Q: What surface of the target, the bacterial ribonuclease VapC, does this minibinder cover?

Target: MKIDSPFLLDTNILIYAADSEFEFHFKAKEIRDNATNGKIEAYITPQVLAEFYSTITSSKRVNNPLTPELAKTEVENYLSTPLKMIFIKENTVKRAVELAVRHRLTGAKIFDALLAATMLDNRIYTICTFNDSDFSKFTGIKVINPTAIT

Starting binder: SKKEEIKKLLKELGKLEKSLYKIYLELIKEGGEKSEKIREEFRSKDREFWAMTIKIYKMRREGKADKDELIKLLKAAIFFLLRLARKLEKIAKQ

The predicted pose of the binder on its target:
Amino acid sequence: MKIDSPFLLDTNILIYAADSEFEFHFKAKEIRDNATNGKIEAYITPQVLAEFYSTITSSKRVNNPLTPELAKTEVENYLSTPLKMIFIKENTVKRAVELAVRHRLTGAKIFDALLAATMLDNRIYTICTFNDSDFSKFTGIKVINPTAIT
Amino acid sequence: SKKEEIKKLLKELGKLEKSLYKIYLELIKEGGEKSEKIREEFRSKDREFWAMTIKIYKMRREGKADKDELIKLLKAAIFFLLRLARKLEKIAKQ
Repeated sequence: MKIDSPFLLDTNILIYAADSEFEFHFKAKEIRDNATNGKIEAYITPQVLAEFYSTITSSKRVNNPLTPELAKTEVENYLSTPLKMIFIKENTVKRAVELAVRHRLTGAKIFDALLAATMLDNRIYTICTFNDSDFSKFTGIKVINPTAIT
Repeated sequence: SKKEEIKKLLKELGKLEKSLYKIYLELIKEGGEKSEKIREEFRSKDREFWAMTIKIYKMRREGKADKDELIKLLKAAIFFLLRLARKLEKIAKQ
């Protein structure tokens, strides 16, 4: 599996890699492992890590929820790798709202716009995600879906 | 050299990991109680293994790493996967 440029790891990559019961576990794990062992330059955000924690601890979202203690360990493992953290900047929320208005995004969809705006403000233009339709609308962002990589 | 041994062990670890995944997927095809036990065993051990690999790659990346300690960790990770493979196959034969 090859991704030949720096990319942001979307939350679902982390989620699927964390539990072997997910259909796409092994595809997600391969991407995660290449990023976390330093073979390829990859990025995460505080938003991605918080969403990861939220999902993997939720019995409503996953069949095998982790305890808060185990979820903390998983997050700390990501923080101890060569993954690079990128952050919102002073104007990132304004860009996110502008993207949301342009694409008529409401409710929780604002968080997709916020992630895209964070990427653009940090000059990261590729996202790896299983939910490519969520991000393909944002001009300047290339989407790589692991199921499209053989 | 210790550098060459580390490269060899990393390659062996990667090959063993892929072989284990193929074994796992084959063992769970039929479903049922044995498959459920195999899934439970693999799920927790897969997470534990990733934590081991994080430690290994962090030590390798830091440049000042004791090569003997890194070799020890790589061998422990290989034995971990071998023990897991044997455990899964034992469950399948019960």

A: Two of its helices lie across a patch of target helices and loops, running from Ser20 past Phe26, Lys29 and Asp33 to Asn77 and Pro82. Every structure and change in binding here is computed rather than measured. Each mutant is compared with the parent sequence, the best design so far.

Q: What happens with binder glutamate 17 to valine, tyrosine 21 to valine and aspartate 46 to asparagine?

A: Predicted binding is much weaker, and the binder cannot be reliably placed. Glu17 and Asp46 originally form salt bridges with the target's Lys29, while Tyr21 hydrogen-bonds to it. Stripping that lysine's partners together is the likely cause.

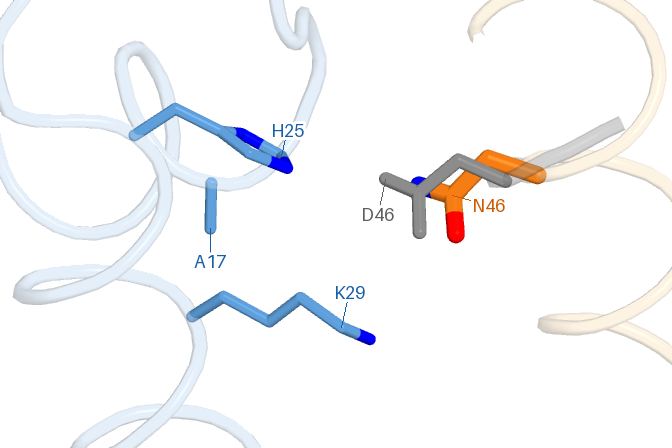
Aspartate 46 to asparagine, overlaid on the parent's pose, with the old side chain gray, the new orange, and target Ala17, His25 and Lys29 blue. The close-ups each come from a single predicted structure, whose polar contacts are dashed; the text goes by what most predictions agree on, which may be fewer bonds.

Q: And glutamate 17 to leucine with arginine 61 to alanine?

A: This is a far poorer predicted binder. Leu17 forfeits the salt bridge to target Lys29. Ala61 still touches target Pro82 but cannot hydrogen-bond to Ser80's backbone. Either loss could matter.

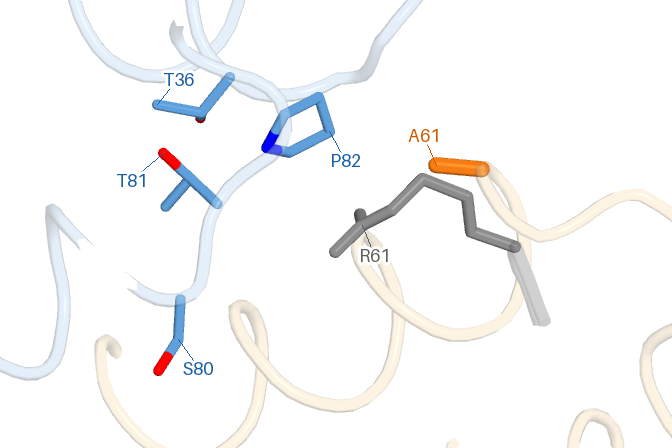
Arginine 61 to alanine, with target Thr36, Ser80, Thr81 and Pro82.

Q: What about aspartate 46 to histidine, arginine 47 to valine and arginine 61 to glutamine?

A: The combination is predicted to be highly damaging. The binder shifts, and His46 only grazes target Lys29, losing the aspartate's bonds to it and His25. On the target, Val47 trades Leu66 for Thr73 and Glu74, and Gln61 trades Ser80's backbone for Asn37's. These new contacts apparently fail to compensate.

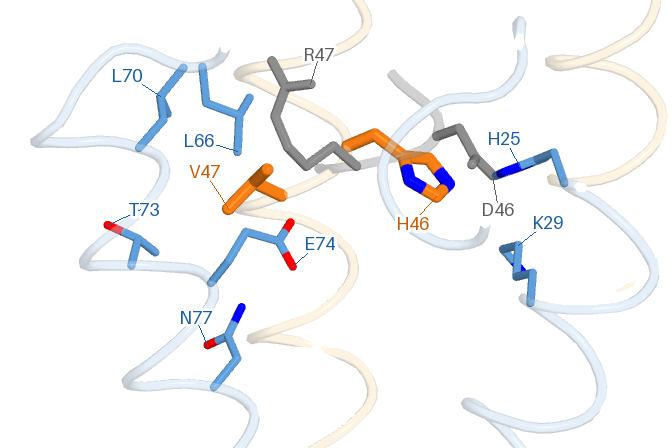
Arginine 47 to valine and aspartate 46 to histidine, with target His25, Lys29, Leu66, Thr73 and Glu74.

Q: How does glutamate 17 to aspartate fare alone?

A: It is predicted to be deleterious. The salt bridge to target Lys29 survives, but binder Tyr21 loses that lysine and Tyr24 loses target Phe26. The shorter acid may reseat the first helix, suggesting that reach matters alongside charge.

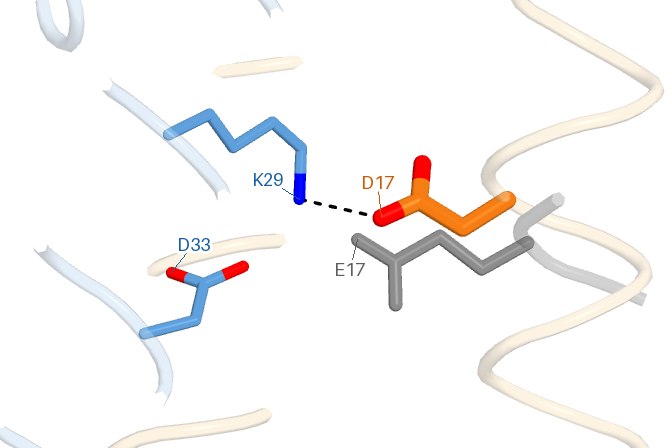
Glutamate 17 to aspartate, with target Lys29 and Asp33.

Q: What follows from alanine 51 to phenylalanine with arginine 61 to proline?

A: Predicted binding is weaker. Where alanine only brushes target Asn77, Phe51 rests against Thr73 and Glu74. Pro61, however, loses the arginine's target contacts and may distort the second helix, so the phenylalanine cannot be judged separately.

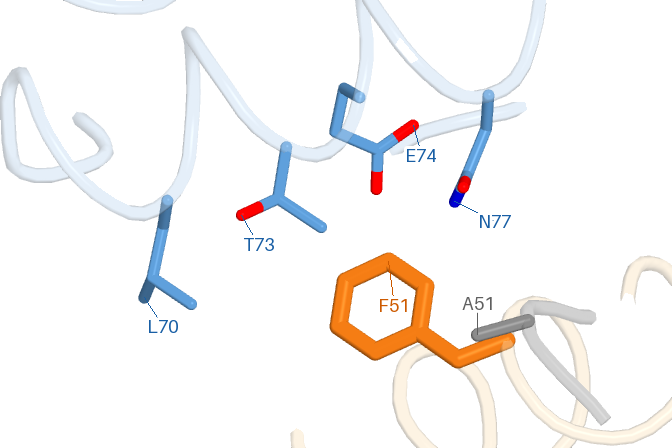
Alanine 51 to phenylalanine, with target Leu70, Thr73, Glu74 and Asn77.

Q: And arginine 61 to lysine by itself?

A: The mutant is a poorer predicted binder. Lysine keeps the charge but holds neither the target's Ser80 backbone nor Pro82. Arginine's longer side chain and broad hydrogen-bonding tip probably suit this edge of the site.

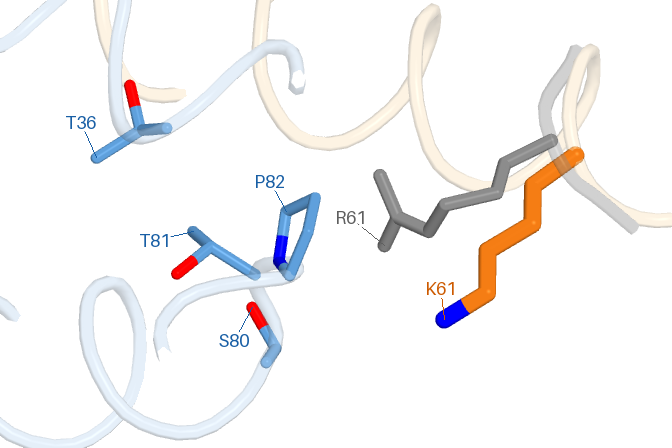
Arginine 61 to lysine, with target Thr36, Ser80, Thr81 and Pro82.

Q: What about glutamate 17 to methionine, leucine 25 to methionine and tryptophan 50 to arginine?

A: Together they are predicted to be severely deleterious, and no dependable pose emerges. In the parent sequence, Trp50 nestles among target Arg32, Glu74, Asn77 and Tyr78, a space arginine probably fills poorly. But Glu17's salt bridge also goes, and Leu25 changes beside target Phe26, so the cause is not isolated.

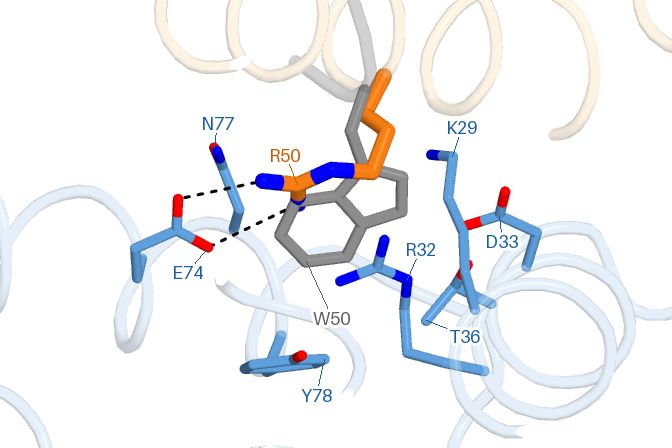
Tryptophan 50 to arginine, with target Arg32, Asp33, Glu74, Asn77 and Tyr78.

Q: What do phenylalanine 42 to tyrosine and alanine 51 to threonine do?

A: Predicted binding is stronger, and this becomes the parent sequence. Each adds a hydroxyl beside a polar target residue: Tyr42 hydrogen-bonds to Lys29 while staying against Ser20, and Thr51 hydrogen-bonds to Asn77. Either or both may help. Binder Tyr21 and Tyr24 lose the same contacts as with Asp17, so those losses alone cannot explain that earlier result.

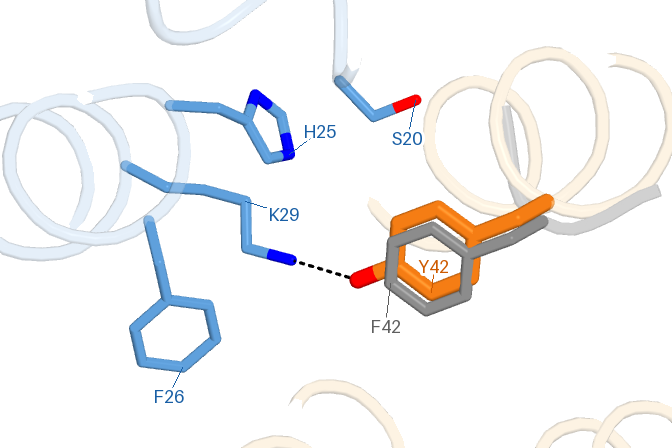
Phenylalanine 42 to tyrosine, with target Ser20, His25, Phe26 and Lys29.

Q: How about glutamate 17 to tyrosine with arginine 39 to asparagine?

A: This pair is predicted to be very damaging. Tyr17 offers target Lys29 a hydrogen bond in place of a salt bridge, and Asn39 gives up the arginine's salt bridge with target Glu21. Losing charge pairing at both sites plausibly explains it.

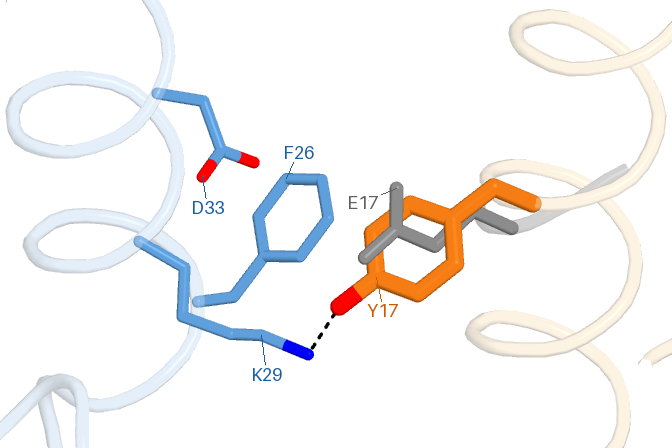
Glutamate 17 to tyrosine, with target Phe26, Lys29 and Asp33.

Q: And tyrosine 24 to asparagine with tyrosine 42 to phenylalanine?

A: The result is a much poorer predicted binder. Tyr24 only skims target Ser20, and Asn24 makes no lasting contact. Phe42 lacks the hydrogen bond to target Lys29, and binder Asp46 loses its bond to His25. This fits a useful hydroxyl at 42, though the substitution at 24 may contribute.

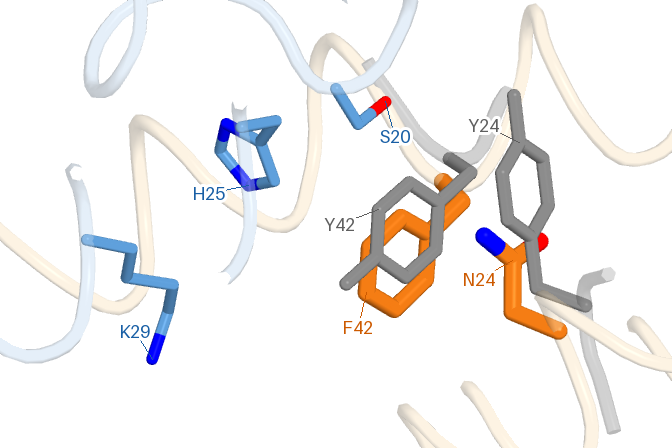
Tyrosine 42 to phenylalanine and tyrosine 24 to asparagine, with target Ser20, His25 and Lys29.

Q: What does isoleucine 54 to alanine do?

A: It is predicted to be beneficial and is carried forward. Alanine still touches target Asn77, while binder Trp50 exchanges target Glu74 for Thr36 and Tyr57 gains a hydrogen bond to Asp33. Removing bulk may let these rings settle more closely.

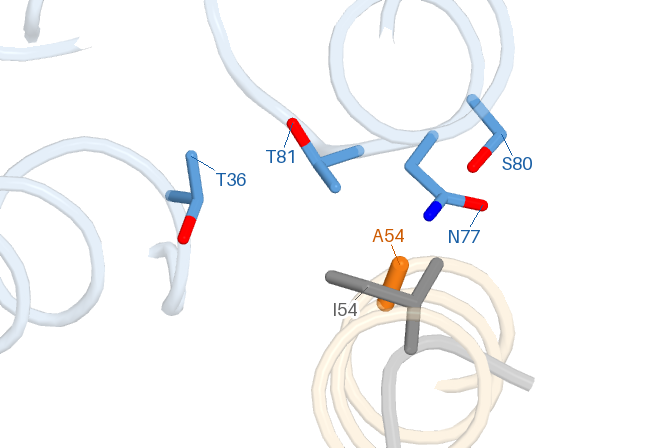
Isoleucine 54 to alanine, with target Thr36, Asn77, Ser80 and Thr81.

Q: What about tyrosine 57 to glutamate with arginine 60 to valine?

A: Predicted binding is far weaker. Tyr57 lies across target Asp33, Thr36, Asn37 and Thr81, whereas glutamate retains only Asn37 and may be repelled by Asp33. Val60 loses only a faint touch on Asn37, making the tyrosine the likelier, though unproven, loss.

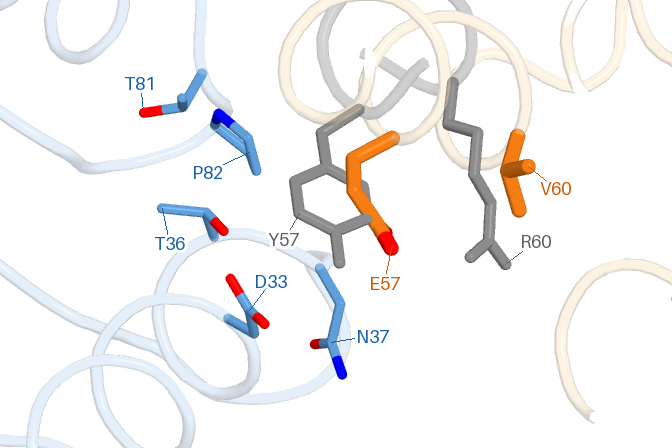
Tyrosine 57 to glutamate and arginine 60 to valine, with target Asp33, Thr36, Asn37 and Thr81.

Q: And glutamate 17 to aspartate, alanine 54 to aspartate and arginine 61 to serine?

A: These are predicted to be strongly deleterious, leaving the binder's position uncertain. Asp17 is already unfavorable alone, Asp54 puts a charge in a close-fitting spot by target Asn77, and serine is probably too short to reach the target backbone from Leu79 to Thr81, as Arg61 does.

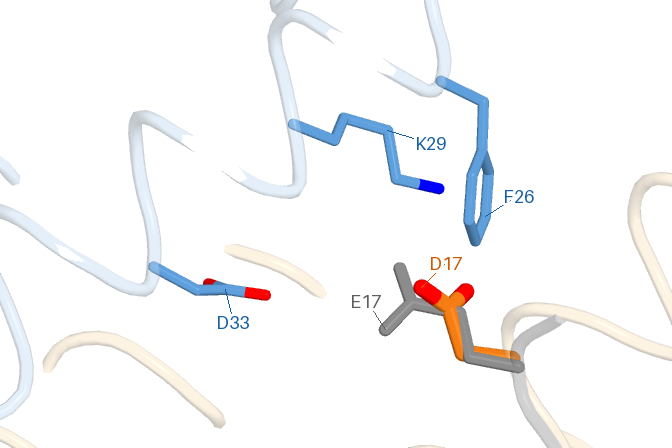
Glutamate 17 to aspartate, overlaid on the parent's pose, with target Phe26, Lys29 and Asp33.

Q: How does tyrosine 42 to tryptophan compare?

A: It makes a poorer predicted binder. Tryptophan stays against target Ser20 but hydrogen-bonds to His25 instead of Lys29. Binder Asp46 loses His25, and Arg39 loses target Glu21, so the larger ring seems to disrupt the surrounding polar network.

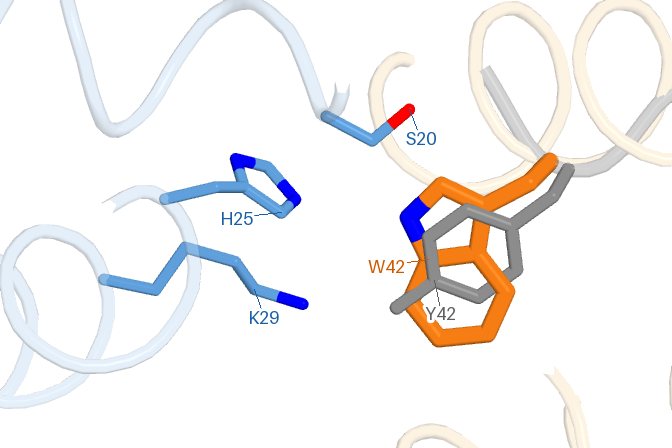
Tyrosine 42 to tryptophan, with target Ser20, His25 and Lys29.

Q: What about isoleucine 6 to valine, glycine 14 to lysine and lysine 58 to serine?

A: This set is predicted to be advantageous and is kept. Lys14 forms a salt bridge with target Asp33, where glycine offers nothing. Ser58 preserves the contact with target Ser80, and position 6 stays off the interface. The new charge pair is an appealing explanation, but no mutant tests it alone.

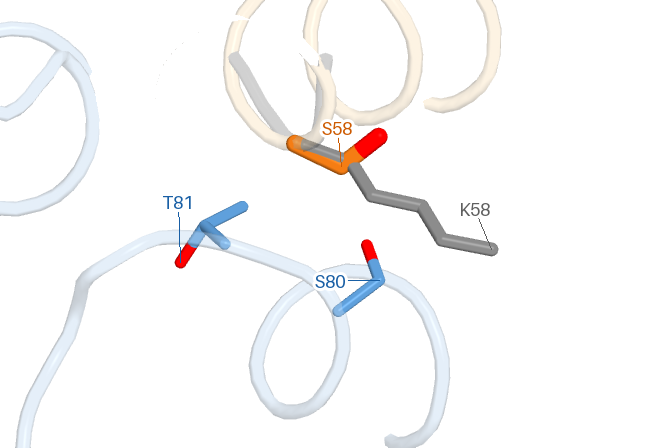
Lysine 58 to serine, with target Ser80 and Thr81.

Q: Which design is best overall?

A: That last mutant, a far better predicted binder than the start, with a confidently modelled interface. It carries Val6, Lys14, Tyr42, Thr51, Ala54 and Ser58.

Final binder: SKKEEVKKLLKELKKLEKSLYKIYLELIKEGGEKSEKIREEYRSKDREFWTMTAKIYSMRREGKADKDELIKLLKAAIFFLLRLARKLEKIAKQ

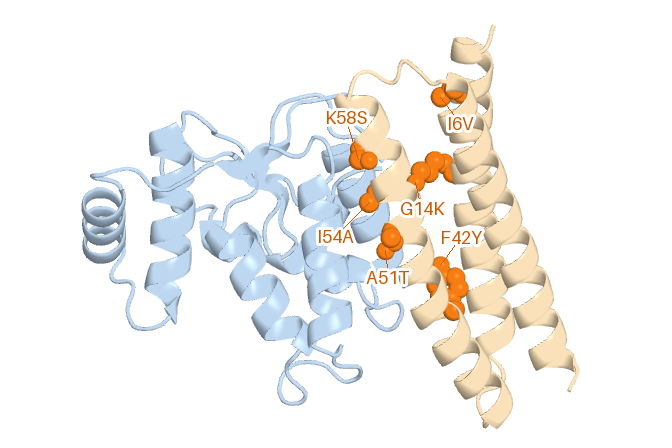
The final complex, with the target pale blue, the binder pale orange and side chains that differ from the start as orange spheres.

Q: What does this target want from a binder?

A: The predictions favor surrounding the target's Lys29 with binder Glu17, Asp46 and the hydroxyl of Tyr42, while Tyr21 rests on Phe26. Positive side chains meet the target's acids: Lys14 at Asp33, Lys18 at Glu30, and Arg39 and Arg43 at Glu21.

Further along, they favor large rings at binder positions 50 and 57, a small residue at 54, threonine at 51 facing target Asn77, and arginine at 61 reaching the backbone near Thr81.

Single substitutions argue against a shorter acid at 17, tryptophan at 42, isoleucine at 54 and lysine at 61. Combined substitutions also suggest, less directly, avoiding the removal of charges around Lys29 or the replacement of Trp50 or Tyr57 with charged residues.